# Side-chain substitutions at a nanobody interface with a putative dehydratase

The target is a putative pterin-4-alpha-carbinolamine dehydratase from an unclassified member of the Actinomycetota.

Target sequence: MATPLTPAQRAEFLAAHPAWSPAGEALERTIEFGDFAEAMAFVNRVALTAQALDHHPDIDIRGRRVTLGLITHSVGGLSAHDRTLAEAIDGFLAGKDPSVQAPP

Starting nanobody, numbered sequentially along the chain: QVQLVESGGSLVQPGGSLRLSCAASGRTSSIIFMGWFRQAPGKEREFVAAIISSDGRINYADSAKGRFTLSRDNTKNTVYLQMNSLKPDDTAVYYCAALVIIPGRGYGDTEYYWGQGTQVTVSS

The predicted pose of the binder on its target:
Amino acid sequence: MATPLTPAQRAEFLAAHPAWSPAGEALERTIEFGDFAEAMAFVNRVALTAQALDHHPDIDIRGRRVTLGLITHSVGGLSAHDRTLAEAIDGFLAGKDPSVQAPP
Amino acid sequence: QVQLVESGGSLVQPGGSLRLSCAASGRTSSIIFMGWFRQAPGKEREFVAAIISSDGRINYADSAKGRFTLSRDNTKNTVYLQMNSLKPDDTAVYYCAALVIIPGRGYGDTEYYWGQGTQVTVSS
């Protein structure tokens, strides 16, 4: 069961992860890829990771633009699960390379 | 940075059991999760089971629930997948995987590390 982040924890998380923007109780990040194939490779890596973490983002795909939304619906806000998923996603993008490397 | 070595794959009859193991070495303190994926011929690699390092939570794919049990021996950085009631559809190469945080670039990069794979074949 997820425990919601306190307002202080949420603020601390946003300060540590500046690529994510508040959207009500959720967080959003939009990434523009070089083409559709790159966008889908990233989405597929996020999906693989979400399955392993048993925590799934909202995913909106508009051609080569992907918007991810993070929220834990059962608590109406953010939880540690969102933080873990955001860390993984930011790490995939940290080199400013939006492509997601497929497993071997 | 992290090396993963799997073992335990074999040929078994339907209804049989196998235990897979995966030992991690190297810089294992930054693992987000460790677990198992599998890939059958002609199919995409799919999630099987994982343990989350931060809280010890274990997640299973629907196909594994009730039949497979993941466990961890933290003193050896090893995870085990006990597979019971095996079916022909479980035939696949099973890969150990770890998602690892790599420090040193602002917030940090994350990277998947994969084992070489171990073949599980379930055949009458």

All structures and outcomes here are computed, so every statement about binding is a prediction from a modelled interface, not a measurement.

## The surface around target Ala52 and Phe92

The first design applies Ala50Ile + Tyr112Thr to the starting binder. Ala50, in CDR2, rests against target Ala52, while Tyr112, in CDR3, packs on target Arg45 and Phe92 and hydrogen-bonds to Thr49. The predicted effect on binding is strongly unfavorable, and the starting sequence remains the running best. No reliable pose emerges for the variant. Isoleucine may crowd a space suited to a methyl group, or threonine may be too short to cover Phe92.

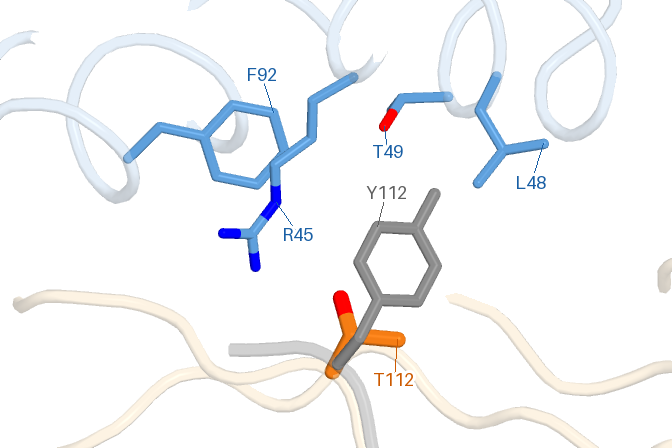
Tyr112Thr, laid onto the earlier pose near target Arg45, Leu48, Thr49 and Phe92, with the old side chain gray, the new one orange and target residues blue. Here and below, any dashes link polar atoms that lie close in one sampled model; the discussion ignores those that don't recur across predictions.

The next design is Phe33Tyr + Thr110Ile. In CDR1, Phe33 lies against target Ala52. In CDR3, Thr110 packs on target Ala88, Gly91 and Phe92 and hydrogen-bonds to the backbone of all three. Edited in this way, the binder is expected to bind far less strongly, and the pair is dropped. The model cannot place it with confidence. Isoleucine lacks threonine's hydrogen-bonding hydroxyl, and tyrosine brings a hydroxyl to a nonpolar contact, so either change could be responsible.

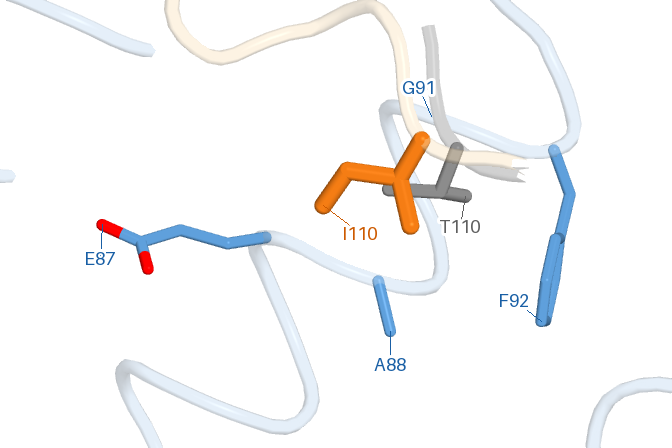
Thr110Ile, shown with target Glu87, Ala88, Gly91 and Phe92.

## The CDR3 loop and its neighbors

Arg105Ser + Gly108Ser alters two peripheral CDR3 positions. Arg105 has no lasting contact with the target, and Gly108 only grazes target Gly91 and Ala94. Predicted binding after these substitutions is better than that of the running best, and both are carried forward. The serines touch no more than their predecessors did, and binder Tyr112 loses its packing on target Arg45. The contacts do not explain the gain, which may reflect a change in the loop's preferred shape.

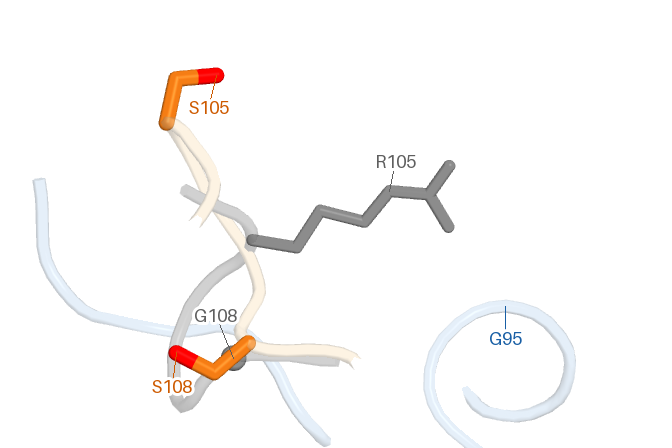
Arg105Ser + Gly108Ser, shown with target Gly95.

Tyr107Leu + Thr110Asp follows. In the running best, Tyr107 packs on target Ala94 and Val100, and Thr110 lies on target Ala88, Gly91 and Phe92, with hydrogen bonds to the backbone of Ala88 and Phe92. Engineered into this binder, the pair greatly loosens predicted binding and is not retained. The pose shifts, leaving Leu107 brushing target Ala94 and Gly95 and Asp110 without a steady partner. Binder Ile101 now reaches target Ala88, and binder Glu111 reaches Gly91 and Phe92, without making up the loss. Aspartate probably suits this site poorly because it cannot donate hydrogen bonds to backbone carbonyls, although the missing ring at 107 may also contribute.

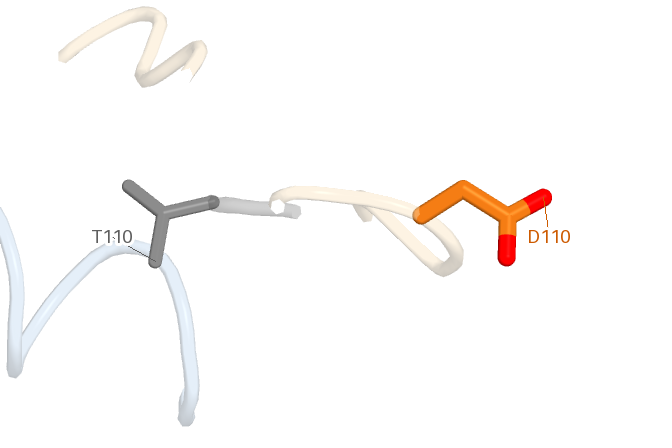
Thr110Asp, with the old binder laid onto the new pose and no target residue close enough to be drawn.

In Ile32Val + Tyr112Leu, the first substitution shortens a CDR1 residue that lightly touches target Leu53, Thr84 and Ala88. The second replaces a tyrosine that packs on target Phe92 and hydrogen-bonds to the side chain and backbone of Thr49. What the pair produces in the model is tighter binding, and it becomes the running best.

Leu112 keeps the Phe92 contact, and Val32 still grazes target Leu53 and Thr84. New packing joins binder Phe33 to target Leu53, binder Leu99 to Ala88, and binder Ile101 to Thr84. Meanwhile, binder Arg57 and Asn59 lose hydrogen bonds to target His81 and the Leu53 backbone, respectively, and binder Tyr107 leaves Ala94. The smaller side chains may let the nonpolar surfaces settle closer together, though neither can be credited alone.

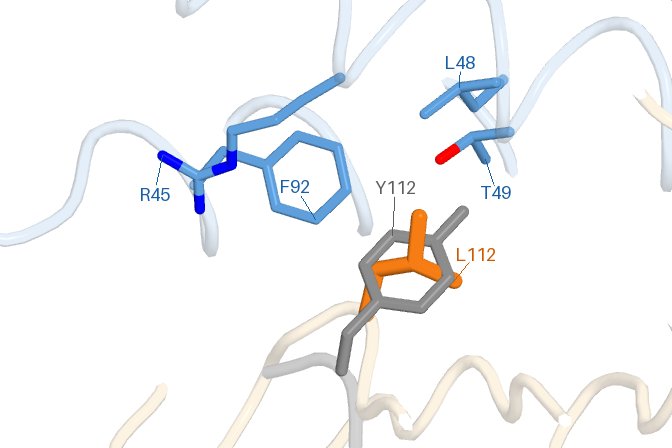
Tyr112Leu, shown with target Arg45, Leu48, Thr49 and Phe92.

The design Ile101Leu + Gly104Leu changes an isoleucine that packs on target Thr84, Glu87 and Ala88, and a glycine with no regular contact. Once these leucines are introduced, the binder is predicted to be neither appreciably tighter nor weaker, so the running best stands. Leu101 keeps Thr84 and Glu87 but not Ala88, and Leu104 finds no partner. Binder Tyr107 also loses its hydrogen bond to target His17 and its packing on Glu87. A similarly sized aliphatic residue appears to serve adequately at 101.

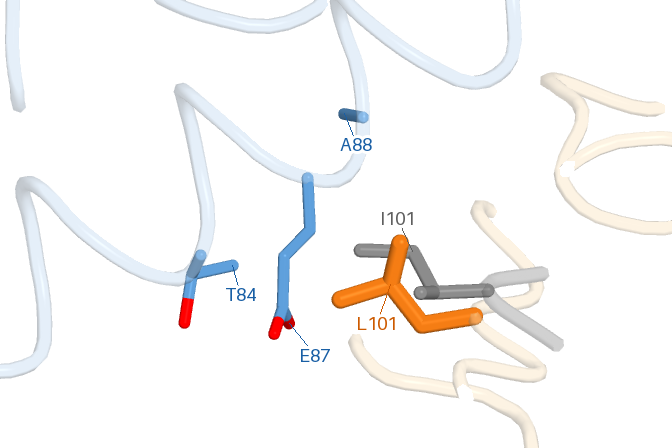
Ile101Leu, shown with target Thr84, Glu87 and Ala88.

Ile101Val + Gly106Pro shortens the same isoleucine and replaces a glycine that skims target Ala94. The computed effect on binding is unfavorable, and neither substitution is kept. Val101 holds Glu87 and Ala88 but loses Thr84, while Pro106 makes no steady contact. Binder Tyr107 trades its His17 hydrogen bond and Glu87 packing for Ala94, and target Ala88 gains binder Thr110 as a partner but loses binder Leu99. The cost may come from valine's shorter reach or from proline's restriction of the loop backbone.

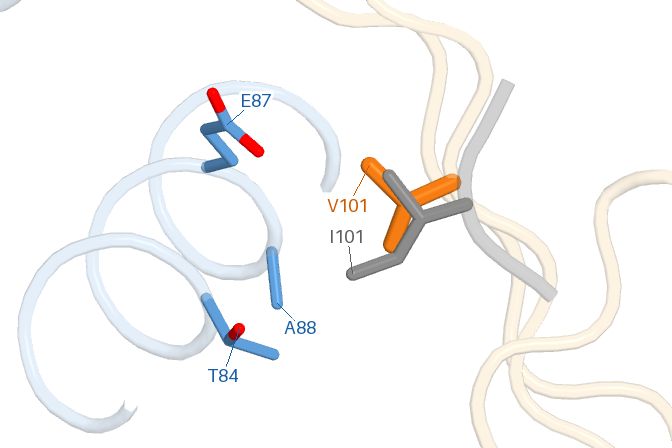
Ile101Val, shown with target Thr84, Glu87 and Ala88.

## The CDR2 edge and the CDR3 packing contacts

Arg57Tyr + Asn59Phe places two aromatic rings in CDR2. Arg57 has only glancing contact with target Leu53 and His81, whereas Asn59 hydrogen-bonds to the backbone of target Ala52. If edited in this way, the binder is predicted to bind much less strongly, and the design is set aside. It yields no dependable pose. Phenylalanine cannot reproduce the amide's hydrogen bond, and the rings may also be too bulky for this edge.

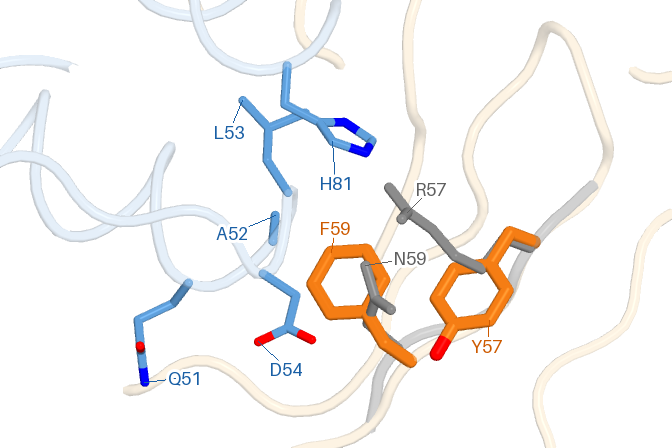
Arg57Tyr + Asn59Phe, laid onto the earlier pose beside target Ala52, Leu53, Asp54 and His81.

Tyr107Ala + Leu112Ala reduces two CDR3 side chains to methyl groups. Tyr107 hydrogen-bonds to target His17 and packs on His17, Glu87, Asp90 and Gly91, while Leu112 rests on target Phe92. Modelled binding after this change is far worse than that of the running best, which is retained. Neither alanine maintains contact with the target. The lost packing is the likely cause, though the share of each position is unknown.

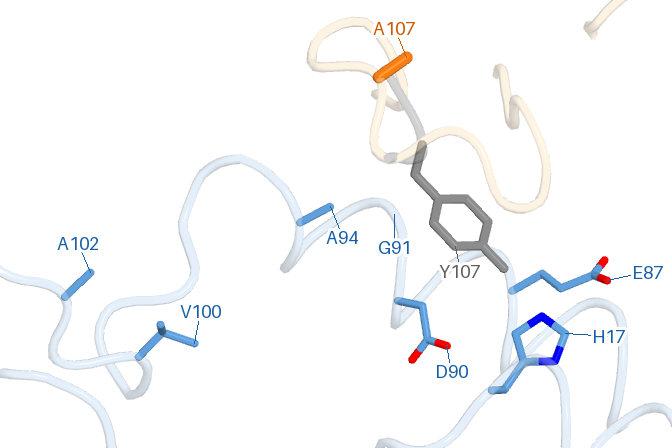
Tyr107Ala, shown with target residues including His17, Glu87, Asp90 and Gly91.

## The charged patches beside the nonpolar surface

Glu111Asp shortens a CDR3 side chain that forms a salt bridge with target Arg45. Engineered into the running best, it tightens predicted binding and is carried forward. Asp111 keeps the bridge to Arg45 and adds one to target Lys96. Because the charge is unchanged, the gain probably comes from geometry, with the shorter, less flexible side chain holding its carboxylate within reach of both basic residues.

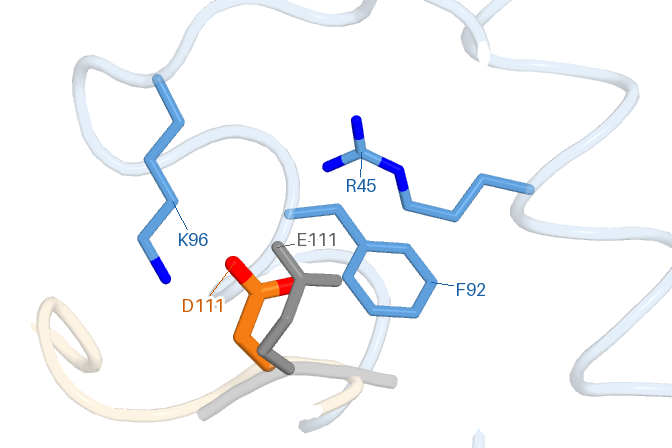
Glu111Asp, shown with target Arg45, Phe92 and Lys96.

Arg57Lys exchanges one basic residue for another where CDR2 brushes target Leu53 and His81. What it produces is essentially unaltered predicted binding, so arginine stays. Lys57 forms a salt bridge with target Asp54. An ion pair at the rim may add little because water competes well for both charges.

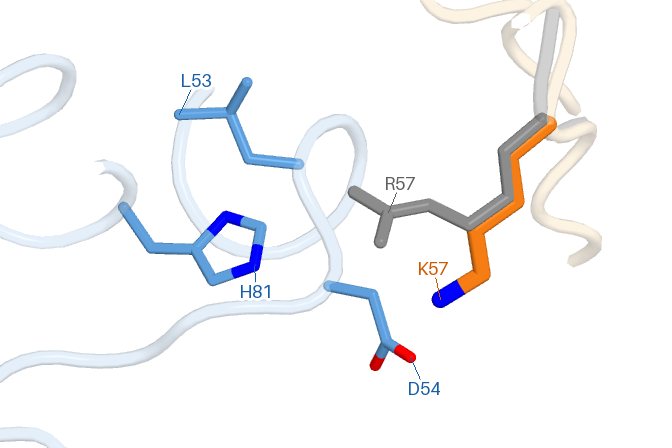
Arg57Lys, shown with target Leu53, Asp54 and His81.

Leu112His replaces the leucine that packs on target Phe92. Once it is introduced, the nanobody becomes a weaker binder in the model, and leucine is retained. His112 nevertheless touches more of the target, packing on Arg45, Leu48 and Phe92 and hydrogen-bonding to Thr49. The contacts alone do not account for the decline. One inference is that partly burying a polar ring costs more than its hydrogen bond returns, consistent with the earlier gain when Tyr112Leu accompanied Ile32Val.

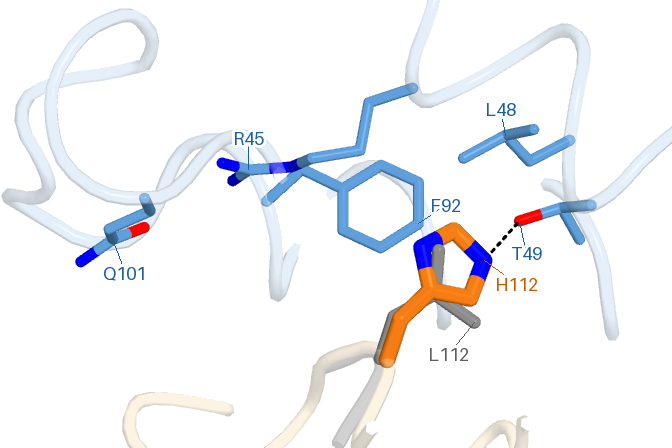
Leu112His, shown with target residues including Arg45, Leu48, Thr49 and Phe92.

Asp111Tyr substitutes an aromatic ring for the carboxylate that bridges target Arg45 and Lys96. Its predicted effect is highly unfavorable, and aspartate remains. Tyr111 has no persistent contact, and new packing of binder Ile101 on target Ala88 does not compensate. This single substitution suggests that the basic patch needs an opposing charge, which both glutamate and aspartate supply.

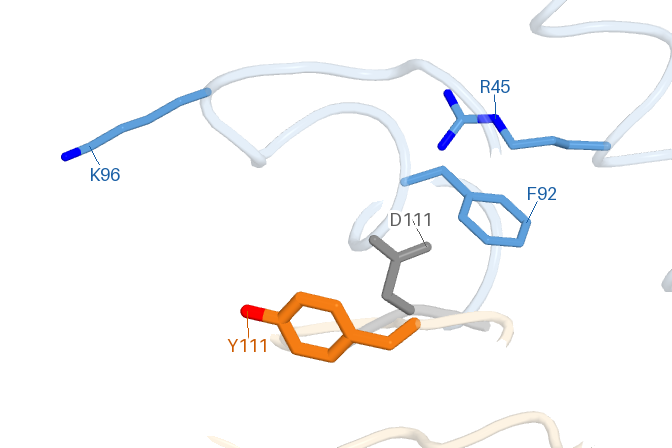
Asp111Tyr, shown with target Arg45, Phe92 and Lys96.

Asn59Asp + Asp111Ser adds a negative charge to CDR2 and removes one from CDR3. Asn59 hydrogen-bonds to the target Ala52 backbone and packs on Asp54, while Asp111 pairs with target Arg45 and Lys96. With these substitutions the binder is expected to bind far less strongly, and both are discarded. Its pose is too uncertain to interpret. Serine cannot form the salt bridges, and Asp59 would lose the amide donor and might be repelled by target Asp54, so either could be at fault.

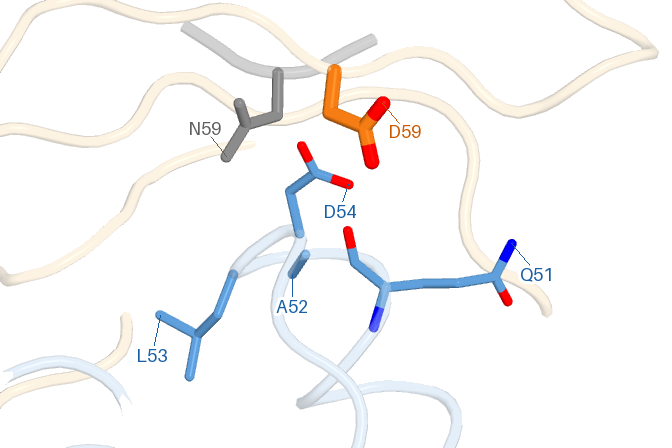
Asn59Asp, shown with target Gln51, Ala52, Leu53 and Asp54.

Arg57Gln removes the charge from the residue that grazes target Leu53 and His81. Predicted binding afterward is on par with that of the running best, which is unchanged. Gln57 has no consistent target contact. Since arginine, lysine and glutamine perform alike, this position probably contributes little.

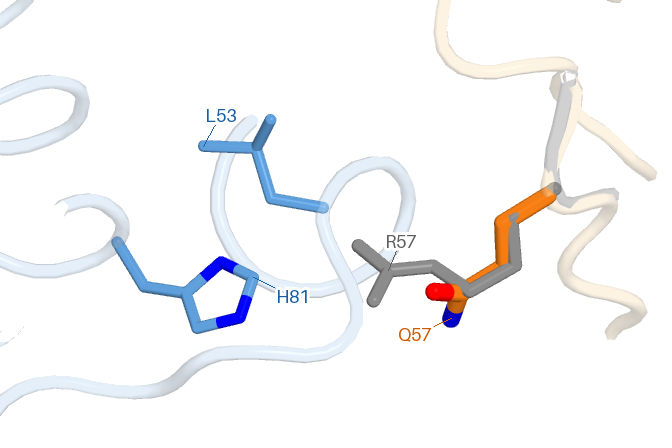
Arg57Gln, shown with target Leu53 and His81.

Leu99Ile + Asp111Ser alters the CDR3 leucine that packs on target Ala88 and Phe92, together with the aspartate that bridges target Arg45 and Lys96. Engineered into the running best, the pair loosens modelled binding severely and is not adopted. No trustworthy pose is obtained. Losing the carboxylate is a plausible cause, as every design without an acid at 111 fares much worse, but isoleucine's branching close to the backbone could also disturb the packing.

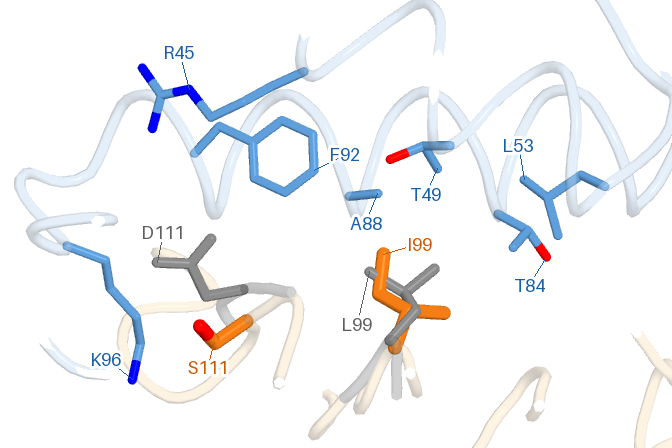
Leu99Ile + Asp111Ser, shown with target residues including Arg45, Ala88, Phe92 and Lys96.

## The interface as a whole

The best design overall carries Ile32Val + Arg105Ser + Gly108Ser + Glu111Asp + Tyr112Leu. It is predicted to bind far better than the starting nanobody, and its interface is modelled with confidence.

Final sequence: QVQLVESGGSLVQPGGSLRLSCAASGRTSSIVFMGWFRQAPGKEREFVAAIISSDGRINYADSAKGRFTLSRDNTKNTVYLQMNSLKPDDTAVYYCAALVIIPGSGYSDTDLYWGQGTQVTVSS

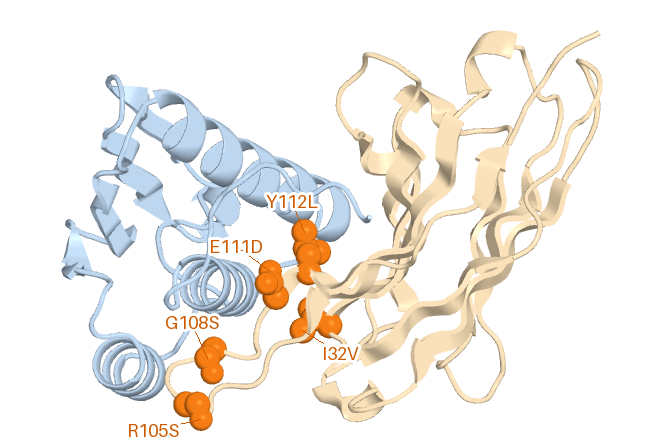
The whole final complex, with the target pale blue, the binder pale orange and side chains that differ from the start as orange spheres.

The predictions favor a binder that covers the target's nonpolar helical surface with hydrophobic side chains. Binder Phe33, Phe47, Ala50 and Ile52 gather around target Ala52 and Leu53, while framework Phe37 and Trp114 meet Leu48, although none of these is varied alone. Binder Leu99 and Leu112 cover target Phe92, with leucine preferred to histidine at 112. Isoleucine, or apparently leucine, at 101 suits target Thr84 and Glu87.

The clearest polar preference is for an acid at binder position 111, best an aspartate that reaches both target Arg45 and Lys96. With less certainty, because they are changed only in pairs, the predictions favor keeping binder Asn59 against the target Ala52 backbone, Thr110 beside Gly91, and Tyr107 across His17, Glu87 and Asp90. Position 57 accepts arginine, lysine or glutamine.

The predictions weigh against neutralizing position 111, trimming 107 and 112 together to alanine, or placing aromatic rings at both 57 and 59. They also caution against treating an added polar contact as a gain in itself, since neither the Lys57 salt bridge nor the His112 hydrogen bond improves computed binding.